# A nanobody against bacterial acylphosphatase

The target is a bacterial acylphosphatase, a small enzyme that hydrolyses acyl phosphates. The site combines a helix, nearby loops and part of a sheet.

Target: MEQLHCWIRGRVQGVWFRASTRNEGAQLGLTGWARNLADGRVEVVAQGERERLEAFLAWLHQGPPGARVDGVESHWEPVGEELAEFGVRT

Starting nanobody: QVQLVESGGGLVQAGGSLRLSCAASGFTISGYSLAWFRRAPGKEREFVAAINAYDGSTFYTDSVKGRFTISRDHAKNTVSLQMNSLRPEDTAVYYCATEDVITADEYWGQGTRVTVSA

Predicted starting complex, target first:
């Protein structure tokens, strides 16, 4: 189990990015969360198997159809609190 | 308590126009991102158009750009989709949807059917 921490910039708020990220993460068997930041970015934490996390990261570079992803900053981190689901945070 | 009700669907010939409307109750639309999705027979629901809650900007899937216009009316608490130059591939059930800007909770209407005949 590994943890991926991402910040997504672009036109990524108000385009169902958080909900789509939750659905994609869950579909890949990942746990985590997504939230909107005040500066217009979306912050994502995902936990799971490395290969599935890599597929998830590739998806974040695309996002849902309404989004324009201008960049993804990503970091591999130690797993902190293990999460039971993929959700949305404030 | 939260409810979205779509109307304005129907049968129209290709090249024609329809205006869909979505009435929101139980909340005011000003705190929500607003969108239209559609589901064609045998397909997954796909994104059509949206209004960003923060700045009111609009965006559209490529296949409808220049033909469809999403708008909102704060006084009537409604969101609308003006659909021009309709094509048979626009045939679908159209759903109004909202996304809470804080929680990302989704609210969906029951859908209104649009059929575009050749």
């Amino acid at each position: 189990m590994e943890q991926l921490h991402c910040w997504i910039r672009g036109r990524v708020q108000g385009v169902w990015f958080r909900a789509s990220t939750r659905n994609e993460g869950a579909q890949l068997g990942l746990t985590g969360w997504a939230r909107n930041l005040a500066d217009g970015r979306v912050e994502v934490v995902a936990q799971g198997e490395r290969e599935r996390l890599e597929a998830f990261l590739a998806w974040l570079h695309q996002g849902p159809p309404g989004a324009r992803v201008d960049g993804v900053e990503s970091h591999w981190e130690p797993v902190g609190e293990e999460l039971a689901e993929f959700g949305v945070r404030t | 308590q939260v409810q979205l009700v779509e109307s304005g669907g129907g049968l129209v010939q290709a090249g024609g126009s329809l205006r869909l409307s979505c009435a929101a109750s139980g909340f005011t639309i000003s705190g929500y991102s607003l969108a239209w999705f559609r589901r064609a027979p045998g397909k997954e629901r796909e994104f059509v158009a949206a209004i960003n809650a923060y700045d009111g900007s609009t965006f559209y899937t490529d296949s409808v750009k220049g033909r469809f216009t999403i708008s909102r009316d704060h006084a009537k608490n409604t969101v609308s989709l003006q659909m021009n130059s309709l094509r048979p591939e626009d045939t679908a059930v159209y759903y109004c949807a909202t996304e809470d800007v804080i929680t990302a909770d989704e609210y969906w209407g029951q859908g209104t059917r649009v059929t575009v005949s050749a």

Numbering runs sequentially along each chain, not by an antibody scheme. Every structure and effect on binding here is computed rather than measured.

At the start, the binder's Ala35, Phe37, Ala97, Glu99 and Glu106 surround target Trp16. The two glutamates also form salt bridges with target Arg18 and Arg22, respectively, while binder Phe47 and Phe59 lie against the target loop carrying Gly66.

## CDR3 and its neighbours

Taken alone, the alanine 104 to lysine mutant is predicted to bind far more tightly than the starting design. This CDR3 alanine rests against target Arg18 and Val88; with lysine, the pose shifts and a backbone hydrogen bond forms to Arg18. Binder Ser33 leaves target Gly14, while framework Glu44 meets target Ala26 and Gln27, making a backbone hydrogen bond to the latter. The gain may owe more to this reseating than to the charge. The edit is kept.

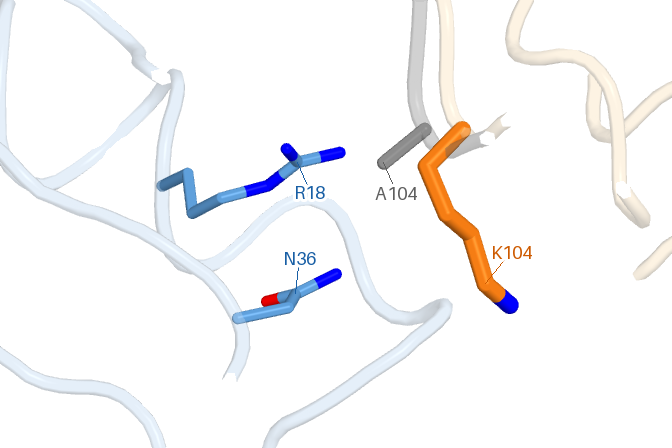
Alanine 104 to lysine near target Arg18 and Asn36, with the old binder laid onto the new pose, the old side chain gray, the new orange and target residues blue. Dashes in these pictures mark polar contacts in a single prediction; only those that persist from model to model count as bonds in the text.

If glutamate 99 to tyrosine is made, the nanobody is expected to bind far worse than the best design so far. The ring keeps target Trp16, reaches Gly14 and hydrogen-bonds to Asn36, and binder Ser33 gains a hydrogen bond to Trp16. Apparently none of this repays the lost salt bridge to Arg18.

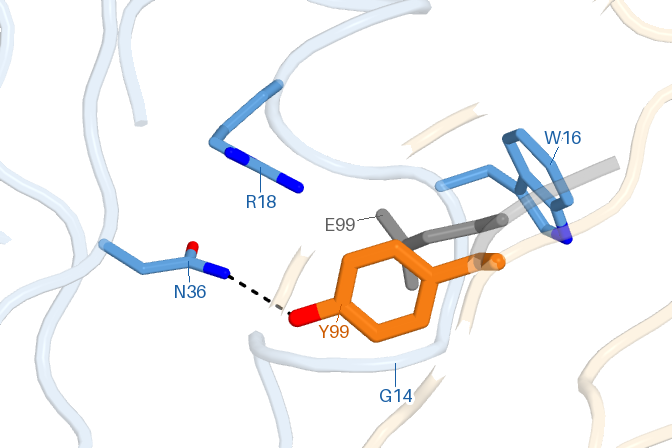
Glutamate 99 to tyrosine, with target Gly14, Trp16, Arg18 and Asn36.

For alanine 97 to phenylalanine with glutamate 106 to isoleucine, the computed result is a large loss in binding. Both original residues touch target Trp16, and the mutant cannot be placed reliably. A phenyl ring might crowd the tryptophan, but either edit could be responsible.

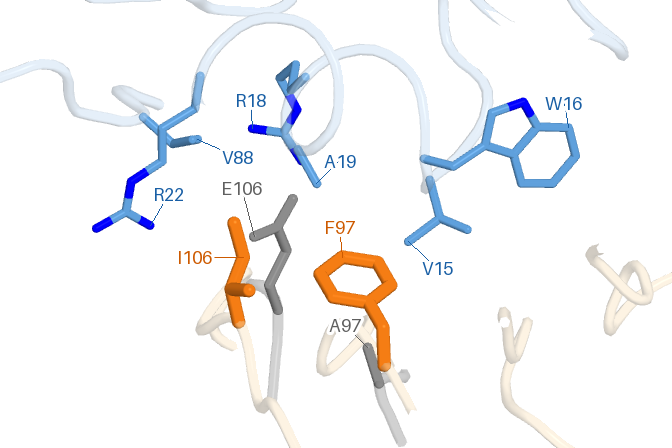
Alanine 97 to phenylalanine and glutamate 106 to isoleucine, with target residues including Trp16, Ala19 and Val88.

On its own, aspartate 105 to glycine is predicted to weaken binding greatly. The aspartate only grazes target Thr90, so contacts explain little. The mutant has no dependable pose, perhaps because glycine loosens CDR3.

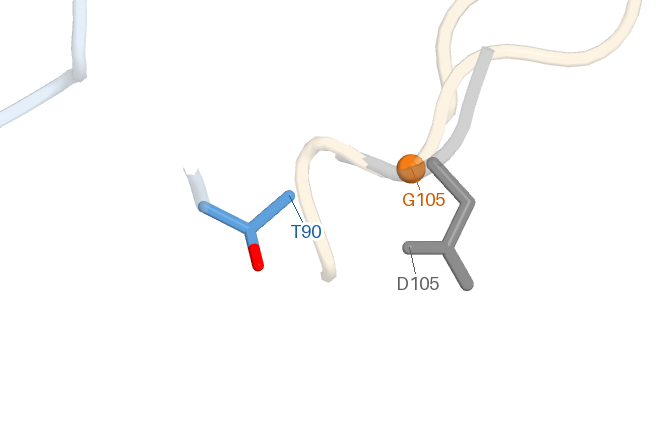
Aspartate 105 to glycine beside target Thr90.

If serine 33 to threonine is combined with glutamate 106 to aspartate, modelled binding is far worse. In the best design so far, both positions lie against target Trp16. The edits merely add a methyl and shorten an acid, yet together they leave the pose uncertain.

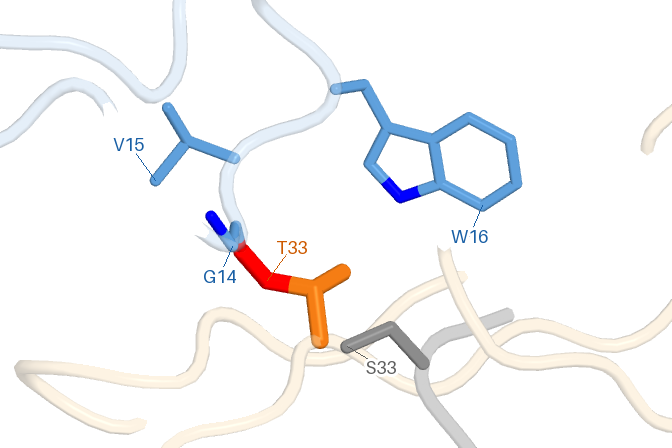
Serine 33 to threonine, with target Gly14, Val15 and Trp16.

## CDR2 and the middle of CDR3

For phenylalanine 59 to tyrosine, the predicted result is parity with the best design so far. Either ring in this CDR2 position covers target Pro65 and Gly66, and the hydroxyl seems to add nothing. Phenylalanine stays.

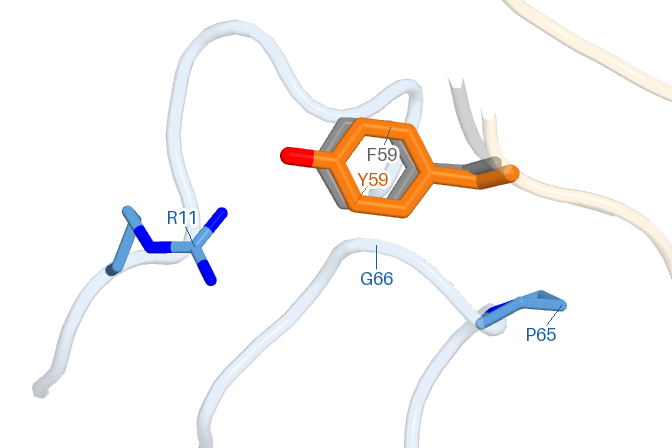
Phenylalanine 59 to tyrosine, with target Arg11, Pro65 and Gly66.

Taken alone, the threonine 103 to asparagine mutant is expected to bind far less tightly. Threonine has no steady partner, whereas asparagine hydrogen-bonds to target Arg18 and Asn36. However, binder Phe47 and Glu106 both come off target Trp16, suggesting that the new bonds cost more valuable packing.

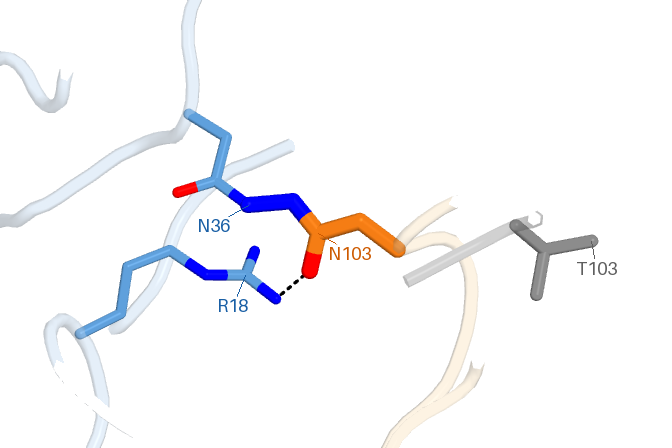
Threonine 103 to asparagine near target Arg18 and Asn36, with the old binder laid onto the new pose.

Change glutamate 99 to phenylalanine, and predicted binding is far worse. No reliable pose emerges, but phenylalanine, like tyrosine, cannot supply the charge that pairs with target Arg18, a plausible cause of both losses.

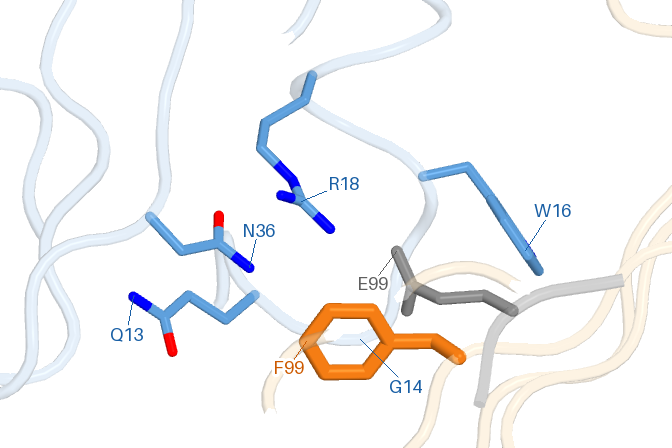
Glutamate 99 to phenylalanine, with target residues including Trp16, Arg18 and Asn36.

For serine 33 to threonine with glutamate 106 to valine, the computed result is a large loss. Two neighbours of target Trp16 change, and the complex is again poorly defined. Threonine 33 is common to both such pairs but is never tested alone.

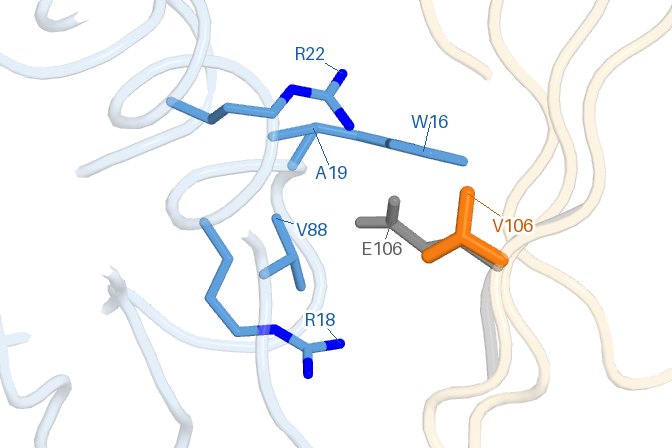
Glutamate 106 to valine, laid onto the earlier design's pose, with target residues including Trp16, Arg22 and Val88.

By itself, threonine 103 to histidine is predicted to weaken binding. The previously unengaged position now brushes target Thr90, while binder Glu106 trades target Trp16 for Val88. As with asparagine, reduced packing on the tryptophan may be the cost.

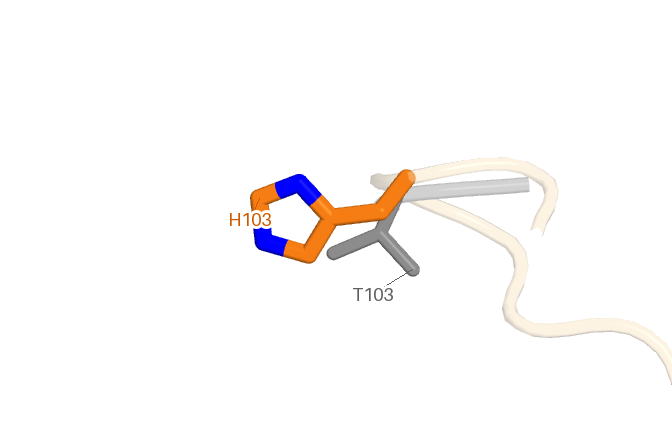
Threonine 103 to histidine, with no target residue near enough to draw.

## The ends of CDR3 and nearby positions

If leucine 34 to proline and glutamate 106 to serine are made, the nanobody is expected to bind worse. Position 34 still skims target Trp16, and serine 106 still lies against it. Binder Ser33 loses that tryptophan as Trp108 gains it, and binder Phe59 picks up target Val15. Proline may distort CDR1, though the two edits cannot be separated.

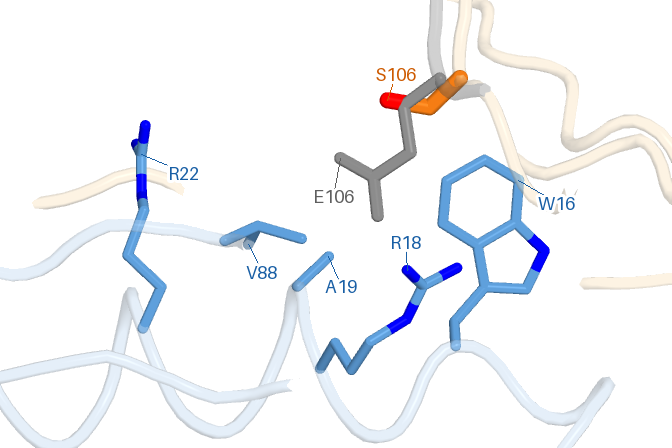
Glutamate 106 to serine, with target residues including Trp16, Arg22 and Val88.

For aspartate 105 to tyrosine with glutamate 106 to leucine, the predicted result is a gain over the best design so far. Tyrosine settles against target Thr90, which aspartate hardly reaches, and leucine keeps target Trp16 while adding Ala19 and Val88, a patch suited to a nonpolar side chain. Binder Glu44 gains a salt bridge to target Arg22, although binder Arg39 brings a like charge near that arginine. Both edits are carried forward, and the credit belongs to the pair.

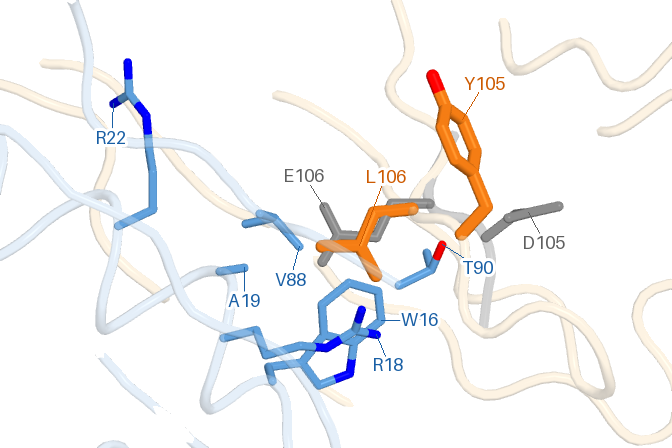
Aspartate 105 to tyrosine and glutamate 106 to leucine, with target residues including Trp16, Ala19, Val88 and Thr90.

Taken together, glutamate 99 to aspartate and tyrosine 105 to aspartate are predicted to weaken binding greatly. The pose is unreliable. A shorter acid may struggle to reach target Arg18, but the ring against target Thr90 is removed too.

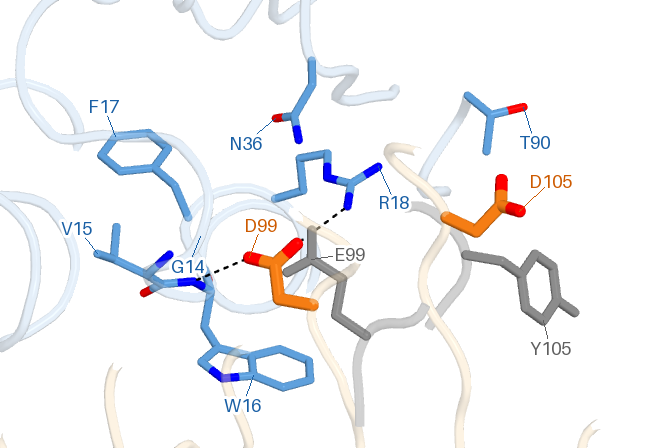
Glutamate 99 to aspartate and tyrosine 105 to aspartate, with target residues including Trp16, Arg18 and Thr90.

If aspartate 100 to asparagine is made, modelled binding is worse. Neither residue holds a lasting contact with the target, so the contacts offer no explanation.

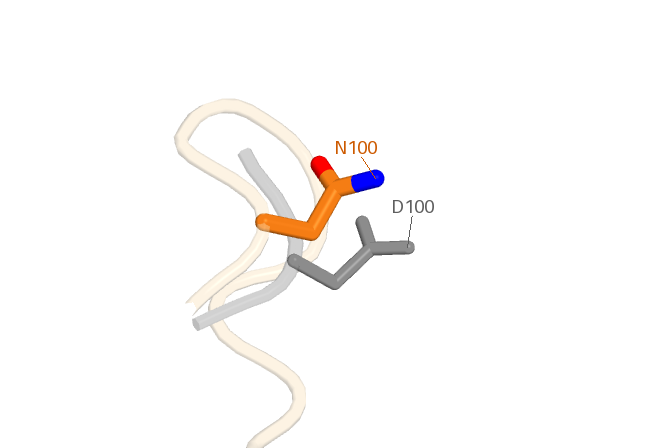
Aspartate 100 to asparagine, with no target residue near enough to draw.

For alanine 50 to tyrosine with leucine 106 to glycine, the computed result is a large loss. The pair adds bulk where CDR2 just reaches target Trp16 and removes the side chain covering target Trp16, Ala19 and Val88. Either could explain why no convincing pose is found.

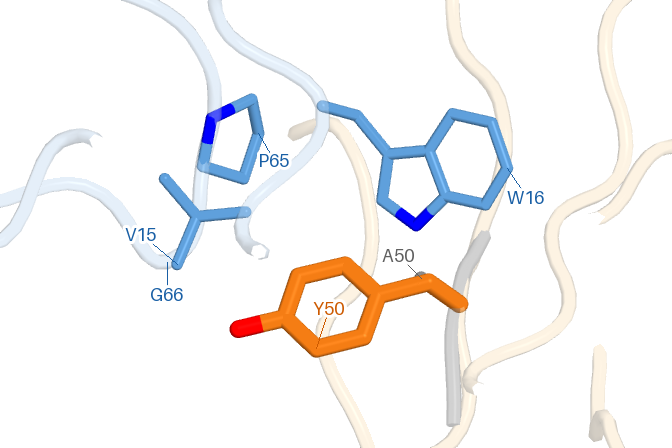
Alanine 50 to tyrosine, laid onto the earlier design's pose, with target Val15, Trp16, Pro65 and Gly66.

## CDR1 and CDR2

Taken alone, the serine 33 to histidine mutant is predicted to bind more tightly than the best design so far. Serine touches target Trp16, whereas histidine spans both Trp16 and Gly14. Its flat ring probably suits the backbone that glycine leaves exposed. The edit is kept.

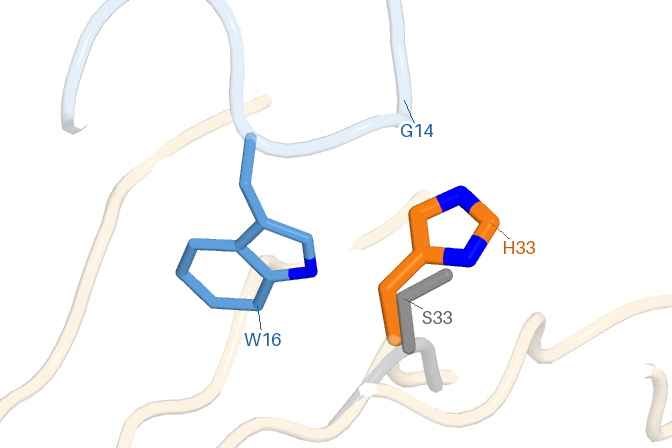
Serine 33 to histidine, with target Gly14 and Trp16.

Change asparagine 52 to serine, and the nanobody is expected to bind about equally well. Only a glancing contact between CDR2 and target Gly14 disappears, apparently worth little. Asparagine stays.

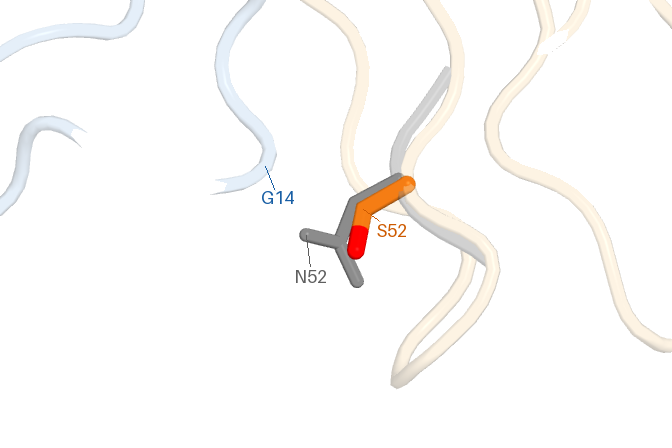
Asparagine 52 to serine beside target Gly14.

For histidine 33 to tyrosine, the predicted result is a large loss. The mutant has no trustworthy pose. The space beside target Gly14 and Trp16 may accept histidine's compact ring but not the longer phenol.

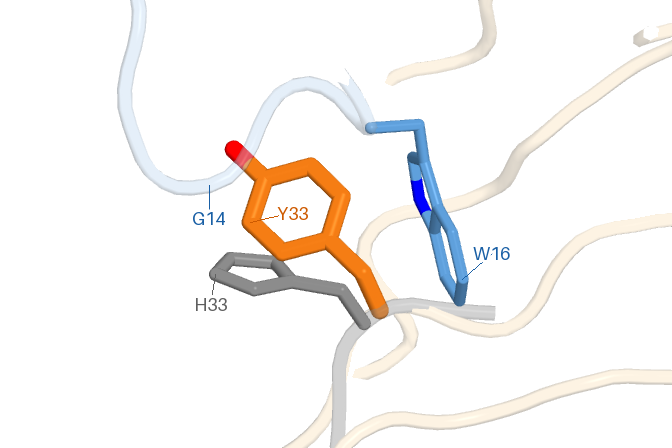
Histidine 33 to tyrosine, laid onto the earlier design's pose, with target Gly14 and Trp16.

## The whole interface

The best design overall carries serine 33 to histidine, alanine 104 to lysine, aspartate 105 to tyrosine and glutamate 106 to leucine. Its interface is modelled with confidence, and it is predicted to bind far better than the starting nanobody.

Final nanobody: QVQLVESGGGLVQAGGSLRLSCAASGFTISGYHLAWFRRAPGKEREFVAAINAYDGSTFYTDSVKGRFTISRDHAKNTVSLQMNSLRPEDTAVYYCATEDVITKYLYWGQGTRVTVSA

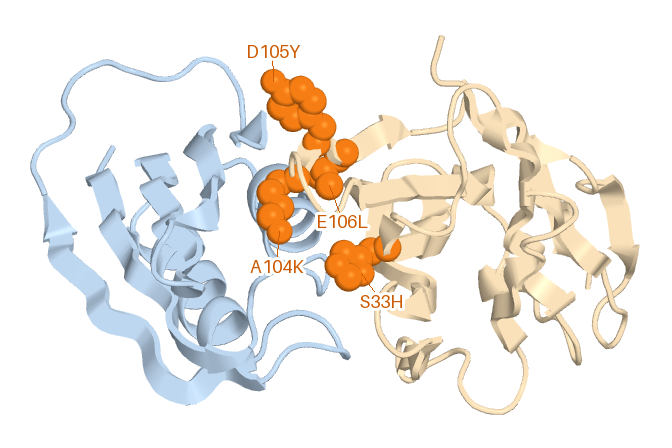
The final complex, with the target pale blue, the binder pale orange and the side chains changed from the start as orange spheres.

The predictions favor a binder that encloses target Trp16, using small alanines at 35 and 97, phenylalanines at 37 and 47, and histidine at 33. They favor glutamate at 99 to pair with target Arg18, lysine at 104 with its backbone hydrogen bond to that arginine, and tyrosine 105 together with leucine 106 to cover target Thr90 and Val88. Around this core, an aromatic ring at 59 lies on target Pro65 and Gly66, and framework Glu44 engages the target helix at Arg22 and Gln27.

They disfavor aromatics at binder position 99, tyrosine at 33, glycine at 105, asparagine at 100, and asparagine or histidine at 103. Added bulk at 50 or 97 and proline at 34 are suspect, though tested only in pairs. In these models, extra hydrogen bonds do not appear to make up for losing packing on target Trp16 or the salt bridge to target Arg18.